Researcher: A phenylalanine at the start of a helix marks this site on a STAS/SEC14 domain-containing protein from Flavobacteriaceae.

The target is: MKEHKLSFGTILILKPNLAEVIIDEGIVMNEVMVDLYHDFLLSHLEAPFSLIINKKNSYTYTFEAQKIIASLPQIHSMAVLVGSSGALMSTETLIKINEASDWNIKLFRTRPEALEWIESHHEYSLT

The starting minibinder is: QFSPELIEFLEKQMPKLRDEIEDAMAKLEGADDDDDAEKYRSEIKSLLDALDFLYYTYYRAQQ

Backbone model:
């Protein structure tokens, strides 16, 4: 496991095709931050890759950023860890806004459940 | 710019979110130790941030 600190959060490389994303408290993700985030994923992960989006901190998006946050075709699946009703409802809204994009995304209360779901979809790529 | 389905979704969710904020505030007032109080403050902050996001989305969807 390798930990990488960005100006807006932390990314943990768990496997060659799996990362956990933790955005810092109070961040408003904008298009520039999303571009940096996407560049990081593409340079450090083997495509197709999956993401654990850990929403333990409270953060949000500009309207423009929320439309592109998961626009990478290299993303196979996203497991969102929601520990609060706020994170749940904001994530449900984000999904609703982007429903035409057919994201492979699911919400979980616990990290072990999220990992199990990801591995059931992606485990054949691990060597 | 907006779909009727998104507008309807937001109109259903915002009252629920307001109700959850009121409930969390009541729990904070009833908290009798610092760990529980901090948990509820964190929950309230998360709910308020979510409400701001839904409100912003709702406003933008009407433009």
């Amino acid at each position: 496991m390798k930990e990488h600190k960005l100006s807006f959060g932390t990314i943990l490389i768990l496997k060659p095709n799996l990362a956990e994303v933790i955005i810092d408290e109070g961040i408003v993700m904008n298009e520039v931050m999303v571009d940096l985030y996407h560049d990081f994923l593409l340079s450090h992960l083997e495509a197709p890759f999956s993401l654990i989006i850990n929403k333990k901190n409270s953060y949000t998006y500009t309207f423009e950023a929320q439309k592109i946050i998961a626009s990478l075709p290299q993303i196979h699946s996203m497991a969102v860890l929601v520990g609060s009703s706020g994170a749940l409802m904001s994530t449900e809204t984000l999904i609703k806004i982007n429903e035409a994009s057919d994201w492979n995304i699911k919400l979980f209360r616990t990290r072990p459940e999220a990992l199990e779901w990801i591995e059931s979809h992606h485990e054949y790529s691990l060597t | 710019q907006f779909s009727p389905e998104l507008i309807e979704f937001l109109e259903k969710q915002m009252p629920k979110l307001r109700d959850e904020i009121e409930d969390a505030m009541a729990k904070l007032e009833g908290a009798d130790d610092d760990d529980d109080a901090e948990k509820y403050r964190s929950e309230i902050k998360s709910l308020l941030d979510a409400l701001d996001f839904l409100y912003y989305t709702y406003y933008r969807a009407q433009q």

Modeller: Every structure and change in binding here is computed, not measured.

Researcher: Would tyrosine in place of binder Leu10, arginine in place of Lys45 and tyrosine in place of Leu47 help or hurt?

Modeller: Hurt badly, by prediction. Originally, Leu10 grazes target Thr93, Lys45 forms a salt bridge with target Glu25, and Leu47 rests against target Ser85. The mutant cannot be placed reliably, and no single swap can be blamed.

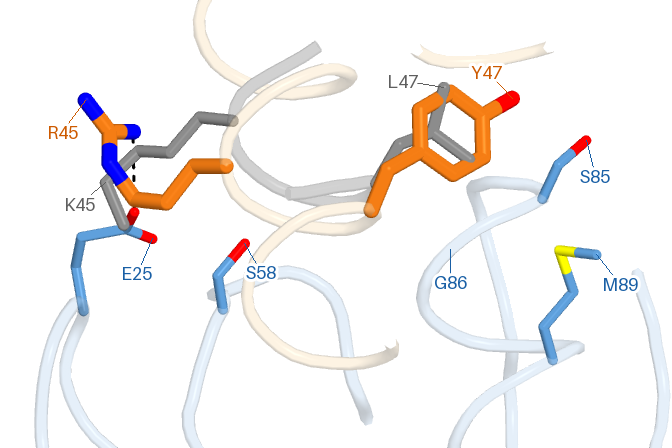
Arginine in place of Lys45 and tyrosine in place of Leu47 near target Glu25 and Ser85, with old side chains gray, new ones orange and target residues blue. Only one of the repeated predictions is pictured each time, with dashes for its possible hydrogen bonds; only those that persist from model to model count as bonds in the text.

Researcher: Consider phenylalanine in place of Asp49. Does it raise, lower or preserve binding?

Modeller: Roughly preserves it, as modelled. Aspartate hydrogen-bonds to target Ser58 but sits near the like-charged Glu25; phenylalanine lies against target Gly26 and Ser58. Gains and losses may cancel, and the start remains the running best.

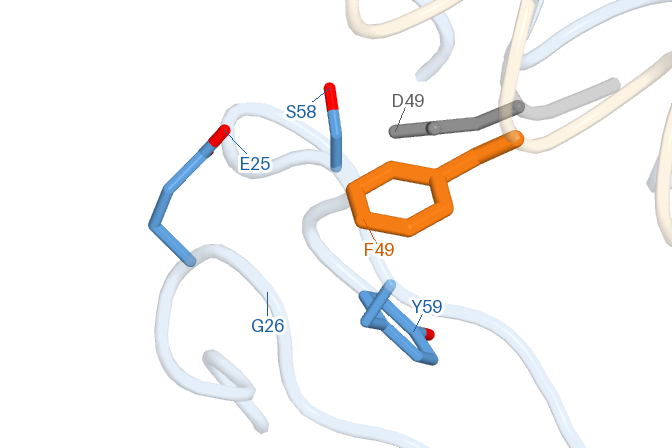
Phenylalanine in place of Asp49, near target Glu25, Gly26 and Ser58.

Researcher: How does phenylalanine in place of Lys45 change affinity?

Modeller: The prediction lowers it. A neutral ring cannot pair with target Glu25 as lysine does, but without a trustworthy pose the cause is uncertain.

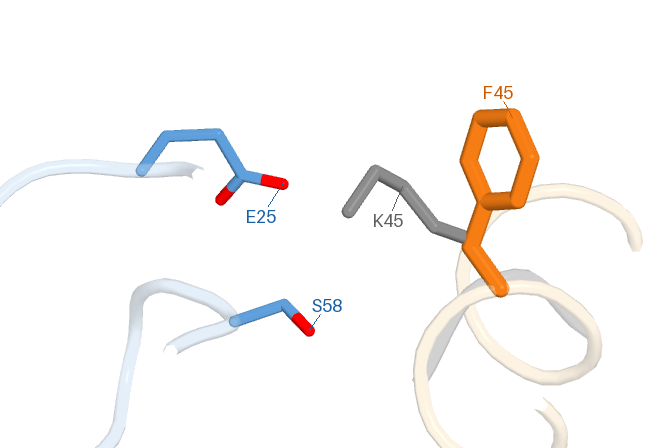
Phenylalanine in place of Lys45, near target Glu25 and Ser58.

Researcher: Good or bad for binding: aspartate in place of Ser46, glutamine in place of Phe53 and alanine in place of Thr57?

Modeller: Predicted to be very good, making this the running best. Asp46 keeps serine's hydrogen bond to target Ser84 and adds one to Ser58. Where Phe53 simply leans on target Ser90 and Thr93, glutamine also reaches Tyr61 and hydrogen-bonds to Gln66 and Ser90. Binder position 57 trades target Ile97 for Phe63. Satisfying the site's polar groups plausibly helps, though the swaps share the credit.

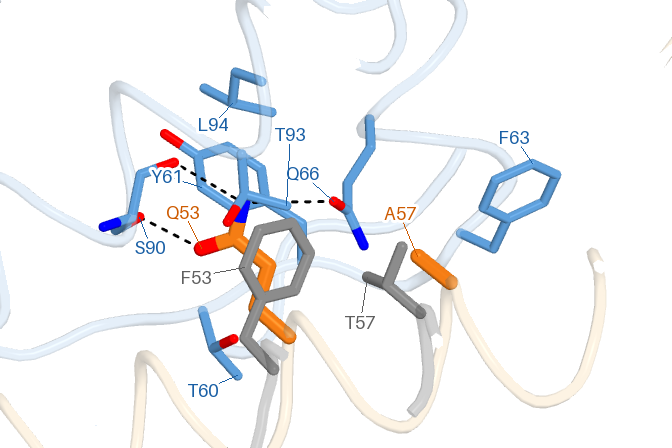
Glutamine in place of Phe53 and alanine in place of Thr57, near target Phe63, Gln66 and Ser90.

Researcher: Would lysine in place of Ala57 help or hurt?

Modeller: It is expected to hurt. Alanine sits against target Phe63, whereas lysine finds no lasting partner and the binder docks differently. A long, charged side chain probably fits poorly beside that ring.

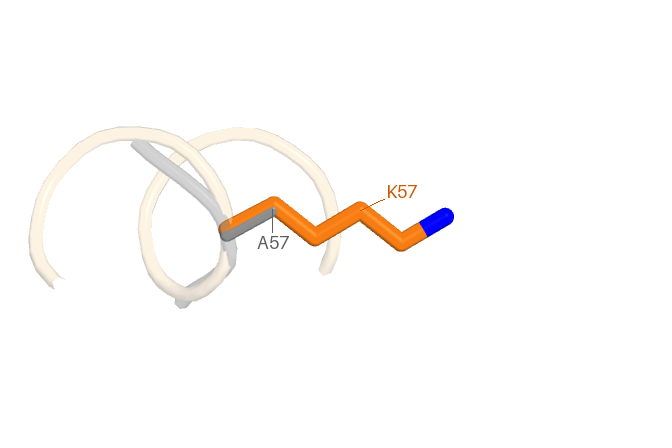
Lysine in place of Ala57, with the old binder overlaid on the new pose.

Researcher: Consider glutamate in place of Gln13, leucine in place of Lys45 and aspartate in place of Ala57. Is binding raised, lowered or preserved?

Modeller: Lowered, in the prediction. The pose changes, and these positions lose their respective target contacts: a light touch on Met89 and Glu92, the Glu25 salt bridge, and packing against Phe63. Charge at binder position 57 is again a suspect.

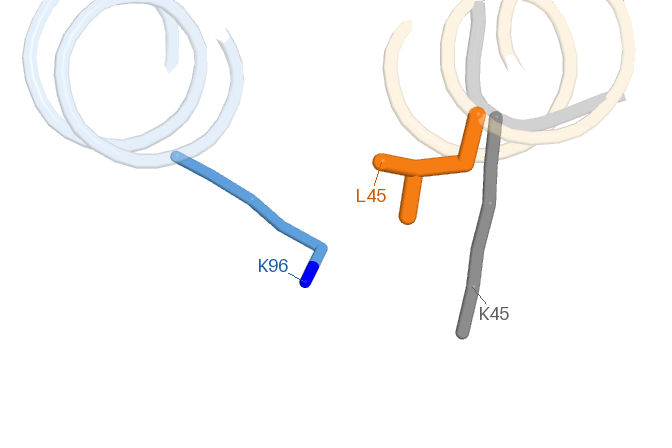
Leucine in place of Lys45, near target Lys96, with the old binder overlaid on the new pose.

Researcher: How does alanine in place of Asp49 change affinity?

Modeller: Predicted affinity rises greatly, so this becomes the running best. Alanine gives up aspartate's contacts with target Ser58 and Tyr59 but keeps its backbone hydrogen bond to Thr60. Binder Asp46 gains a backbone bond to target Ser58, while Lys45 loses its salt bridge, which thus seems dispensable. Since phenylalanine also removes the charge without benefit, albeit in the starting design, smallness may be what suits this loop.

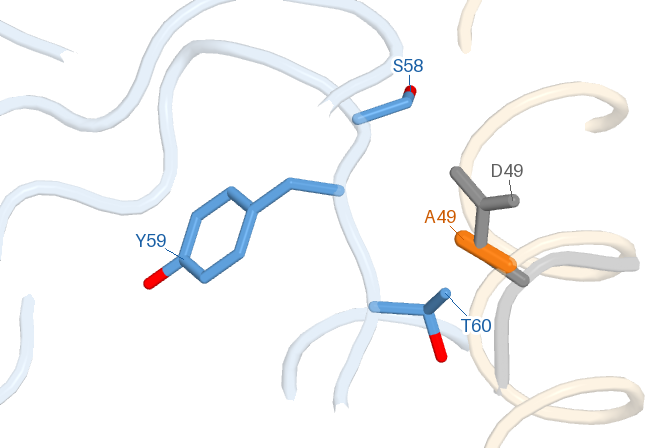
Alanine in place of Asp49, near target Ser58, Tyr59 and Thr60.

Researcher: Good or bad: phenylalanine in place of both Leu6 and Leu47, and asparagine in place of Leu54?

Modeller: Very bad for modelled binding. The leucines cover target Ile97, Ser85 with Gly86, and Thr93, respectively. The binder relocates and their replacements hold no contact. Added bulk or lost hydrophobic packing could be responsible.

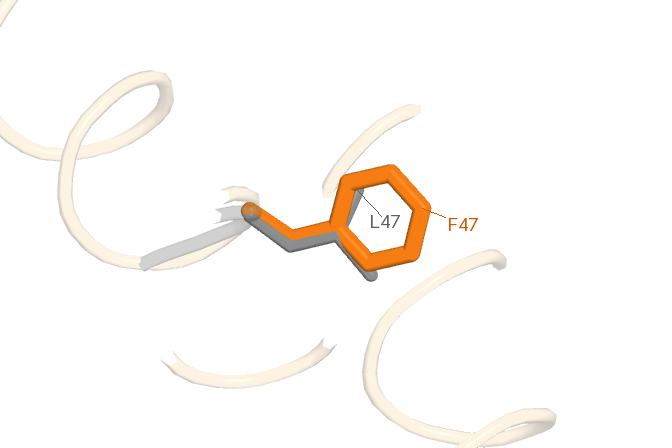
Phenylalanine in place of Leu47, with the old binder overlaid on the new pose.

Researcher: Would methionine in place of Glu5, phenylalanine in place of Leu47 and lysine in place of Arg60 help or hurt?

Modeller: Hurt severely, as computed. Position 5 still brushes target Lys96, and position 47 still meets Ser85 and Gly86. Lys60 keeps target Phe63 but loses the salt bridge to Glu64. Binder Glu20 and Ala50 lose target Ser85 and Gly86, perhaps because the new ring props the surfaces apart.

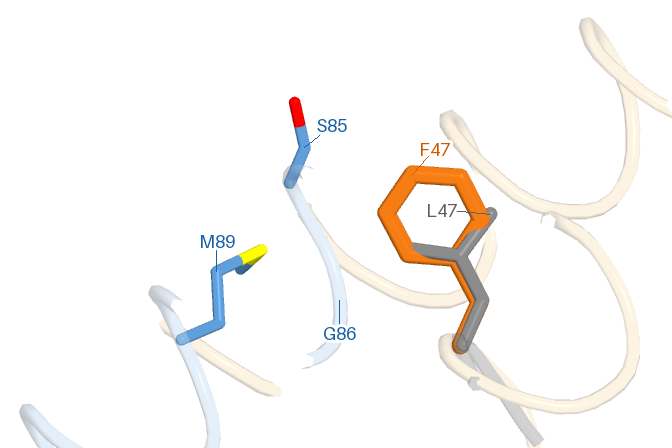
Phenylalanine in place of Leu47, near target Ser85, Gly86 and Met89.

Researcher: Consider leucine in place of Phe2, alanine in place of Glu20 and lysine in place of Arg60. Do they raise, lower or preserve binding?

Modeller: Predicted binding is about preserved, so the running best stands. Positions 2 and 60 still touch target Phe63. The links to target Ser85 and Glu64 vanish at little apparent cost, strengthening the suspicion of Phe47 in the previous mutant.

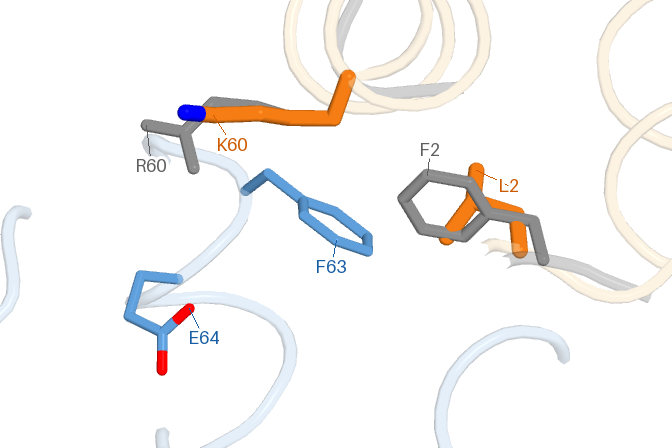
Lysine in place of Arg60 and leucine in place of Phe2, near target Phe63 and Glu64.

Researcher: How does tryptophan in place of Glu5, with tyrosine in place of both Gln53 and Leu54, change affinity?

Modeller: Expected affinity falls sharply. The binder shifts, and all three positions lose contact, including glutamine's hydrogen bonds and leucine's hold on target Thr93. Tyrosine may be too bulky for glutamine's niche, though that swap is not isolated.

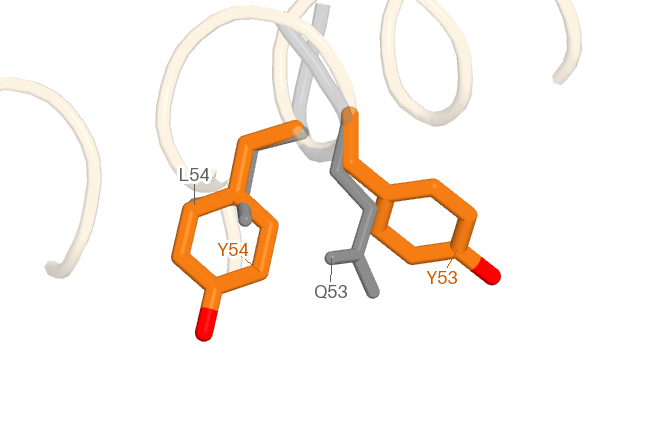
Tyrosine in place of Gln53 and Leu54, with the old binder overlaid on the new pose.

Researcher: Good or bad: arginine in place of Lys16, and valine in place of both Tyr56 and Ala61?

Modeller: Good, by prediction, and all three join the running best. Arg16 reaches target Met89 and Val61 reaches Phe63, where their predecessors have no stable partner. Val56 gives up target Val28 and Tyr61, keeps Thr62 and adds Phe63. Surrounding that ring with nonpolar groups may contribute.

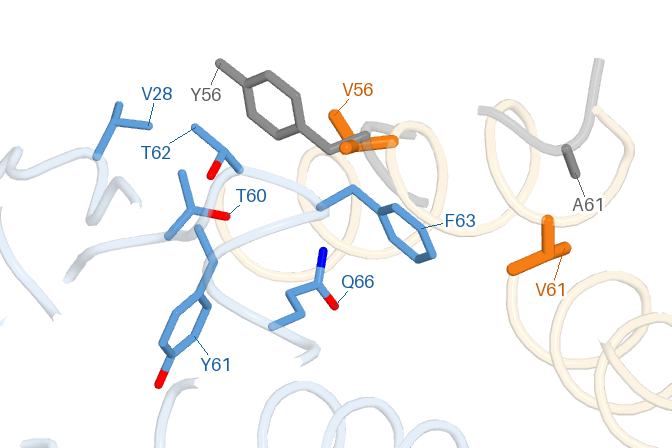
Valine in place of Tyr56 and Ala61, near target Tyr61, Thr62 and Phe63.

Researcher: Would tyrosine in place of Phe2, alanine in place of Glu5 and threonine in place of Ala50 help or hurt?

Modeller: Hurt greatly, as modelled. The binder sits differently, with position 2 off target Phe63, position 5 off Lys96, and position 50 off Gly86 and Ser90. Alanine against glycine allows a close approach that branched threonine may obstruct, though the other swaps could matter too.

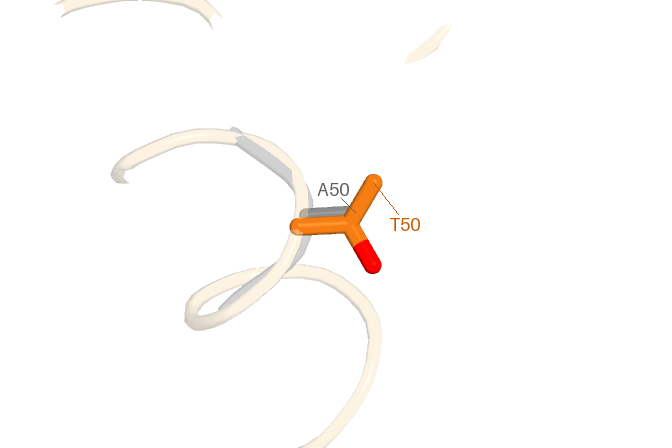
Threonine in place of Ala50, with the old binder overlaid on the new pose.

Researcher: Consider aspartate in place of both Glu43 and Leu47, and leucine in place of Asp52. Is binding raised, lowered or preserved?

Modeller: Roughly preserved in the prediction, so none is kept. Asp47 replaces packing against target Gly86 with a hydrogen bond to its backbone, possibly an even trade. Asp43 newly skims target Gly83 and Ser84, and position 52 still only grazes Thr60.

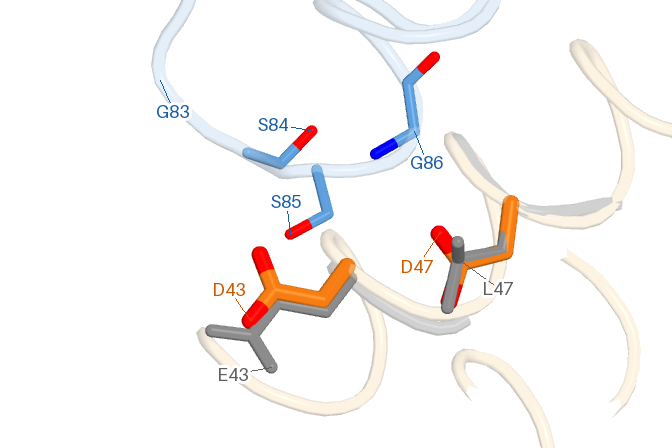
Aspartate in place of Leu47 and Glu43, near target Gly83, Ser84 and Gly86.

Researcher: How do tyrosine in place of Phe9, leucine in place of Glu20 and glutamate in place of Arg60 change affinity?

Modeller: Computed affinity hardly moves, and the running best stays. Position 9 keeps target Lys96 but loses Glu92, position 20 loses its hydrogen bond to Ser85, and position 60 keeps Phe63 without the Glu64 bridge. Those polar links again look optional.

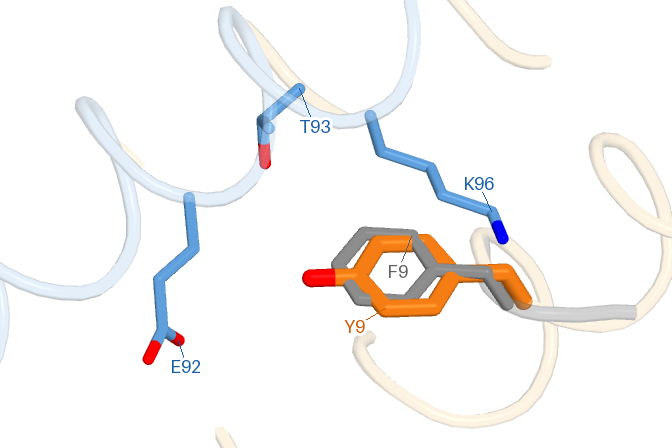
Tyrosine in place of Phe9, near target Glu92, Thr93 and Lys96.

Researcher: Good or bad: lysine in place of Ser42?

Modeller: Neither, by prediction, so it is not kept. Serine scarcely reaches target Ser58; lysine hydrogen-bonds to it and to the target's Lys56 backbone, and pairs with Glu25. Binder Phe2 meanwhile leaves target Phe63. The contacts don't clearly explain the lack of gain.

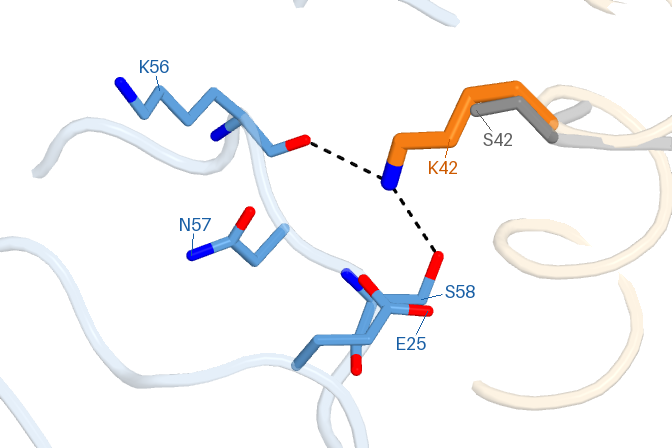
Lysine in place of Ser42, near target Glu25, Lys56 and Ser58.

Researcher: Which design is best overall?

Modeller: The one carrying Arg16, Asp46, Ala49, Gln53, Val56, Ala57 and Val61, predicted to bind far better than the start, with a confidently modelled interface.

Its sequence is: QFSPELIEFLEKQMPRLRDEIEDAMAKLEGADDDDDAEKYRSEIKDLLAALDQLYVAYYRVQQ

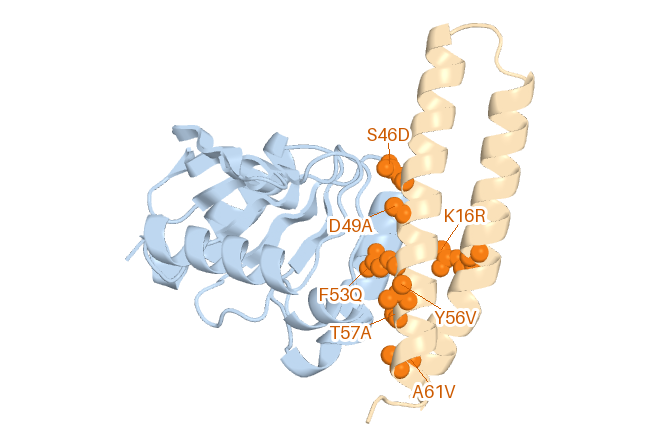
The final complex, with the target pale blue, the binder pale orange and side chains that differ from the start as orange spheres.

Researcher: What does this target want from a binder?

Modeller: The predictions favor a close-fitting second helix, with alanine at 49 beside the target's Thr60 loop, the only gain traced to a single swap, and a small residue at 50 against target Gly86. They favor hydrogen bonding from Asp46 to target Ser58 and Ser84, and from Gln53 to target Gln66 and Ser90. Compact nonpolar residues at 56, 57 and 61 surround target Phe63, while the first helix's Leu6, Phe9, Arg16 and Leu17 cover the target helix from Met89 to Ile97.

They argue against lysine at binder position 57 and phenylalanine at 45 and, less certainly because the swaps come in groups, aromatic rings at 47 or 53, extra bulk at 50, and replacing Leu54. Extra salt bridges at the rim appear to offer little.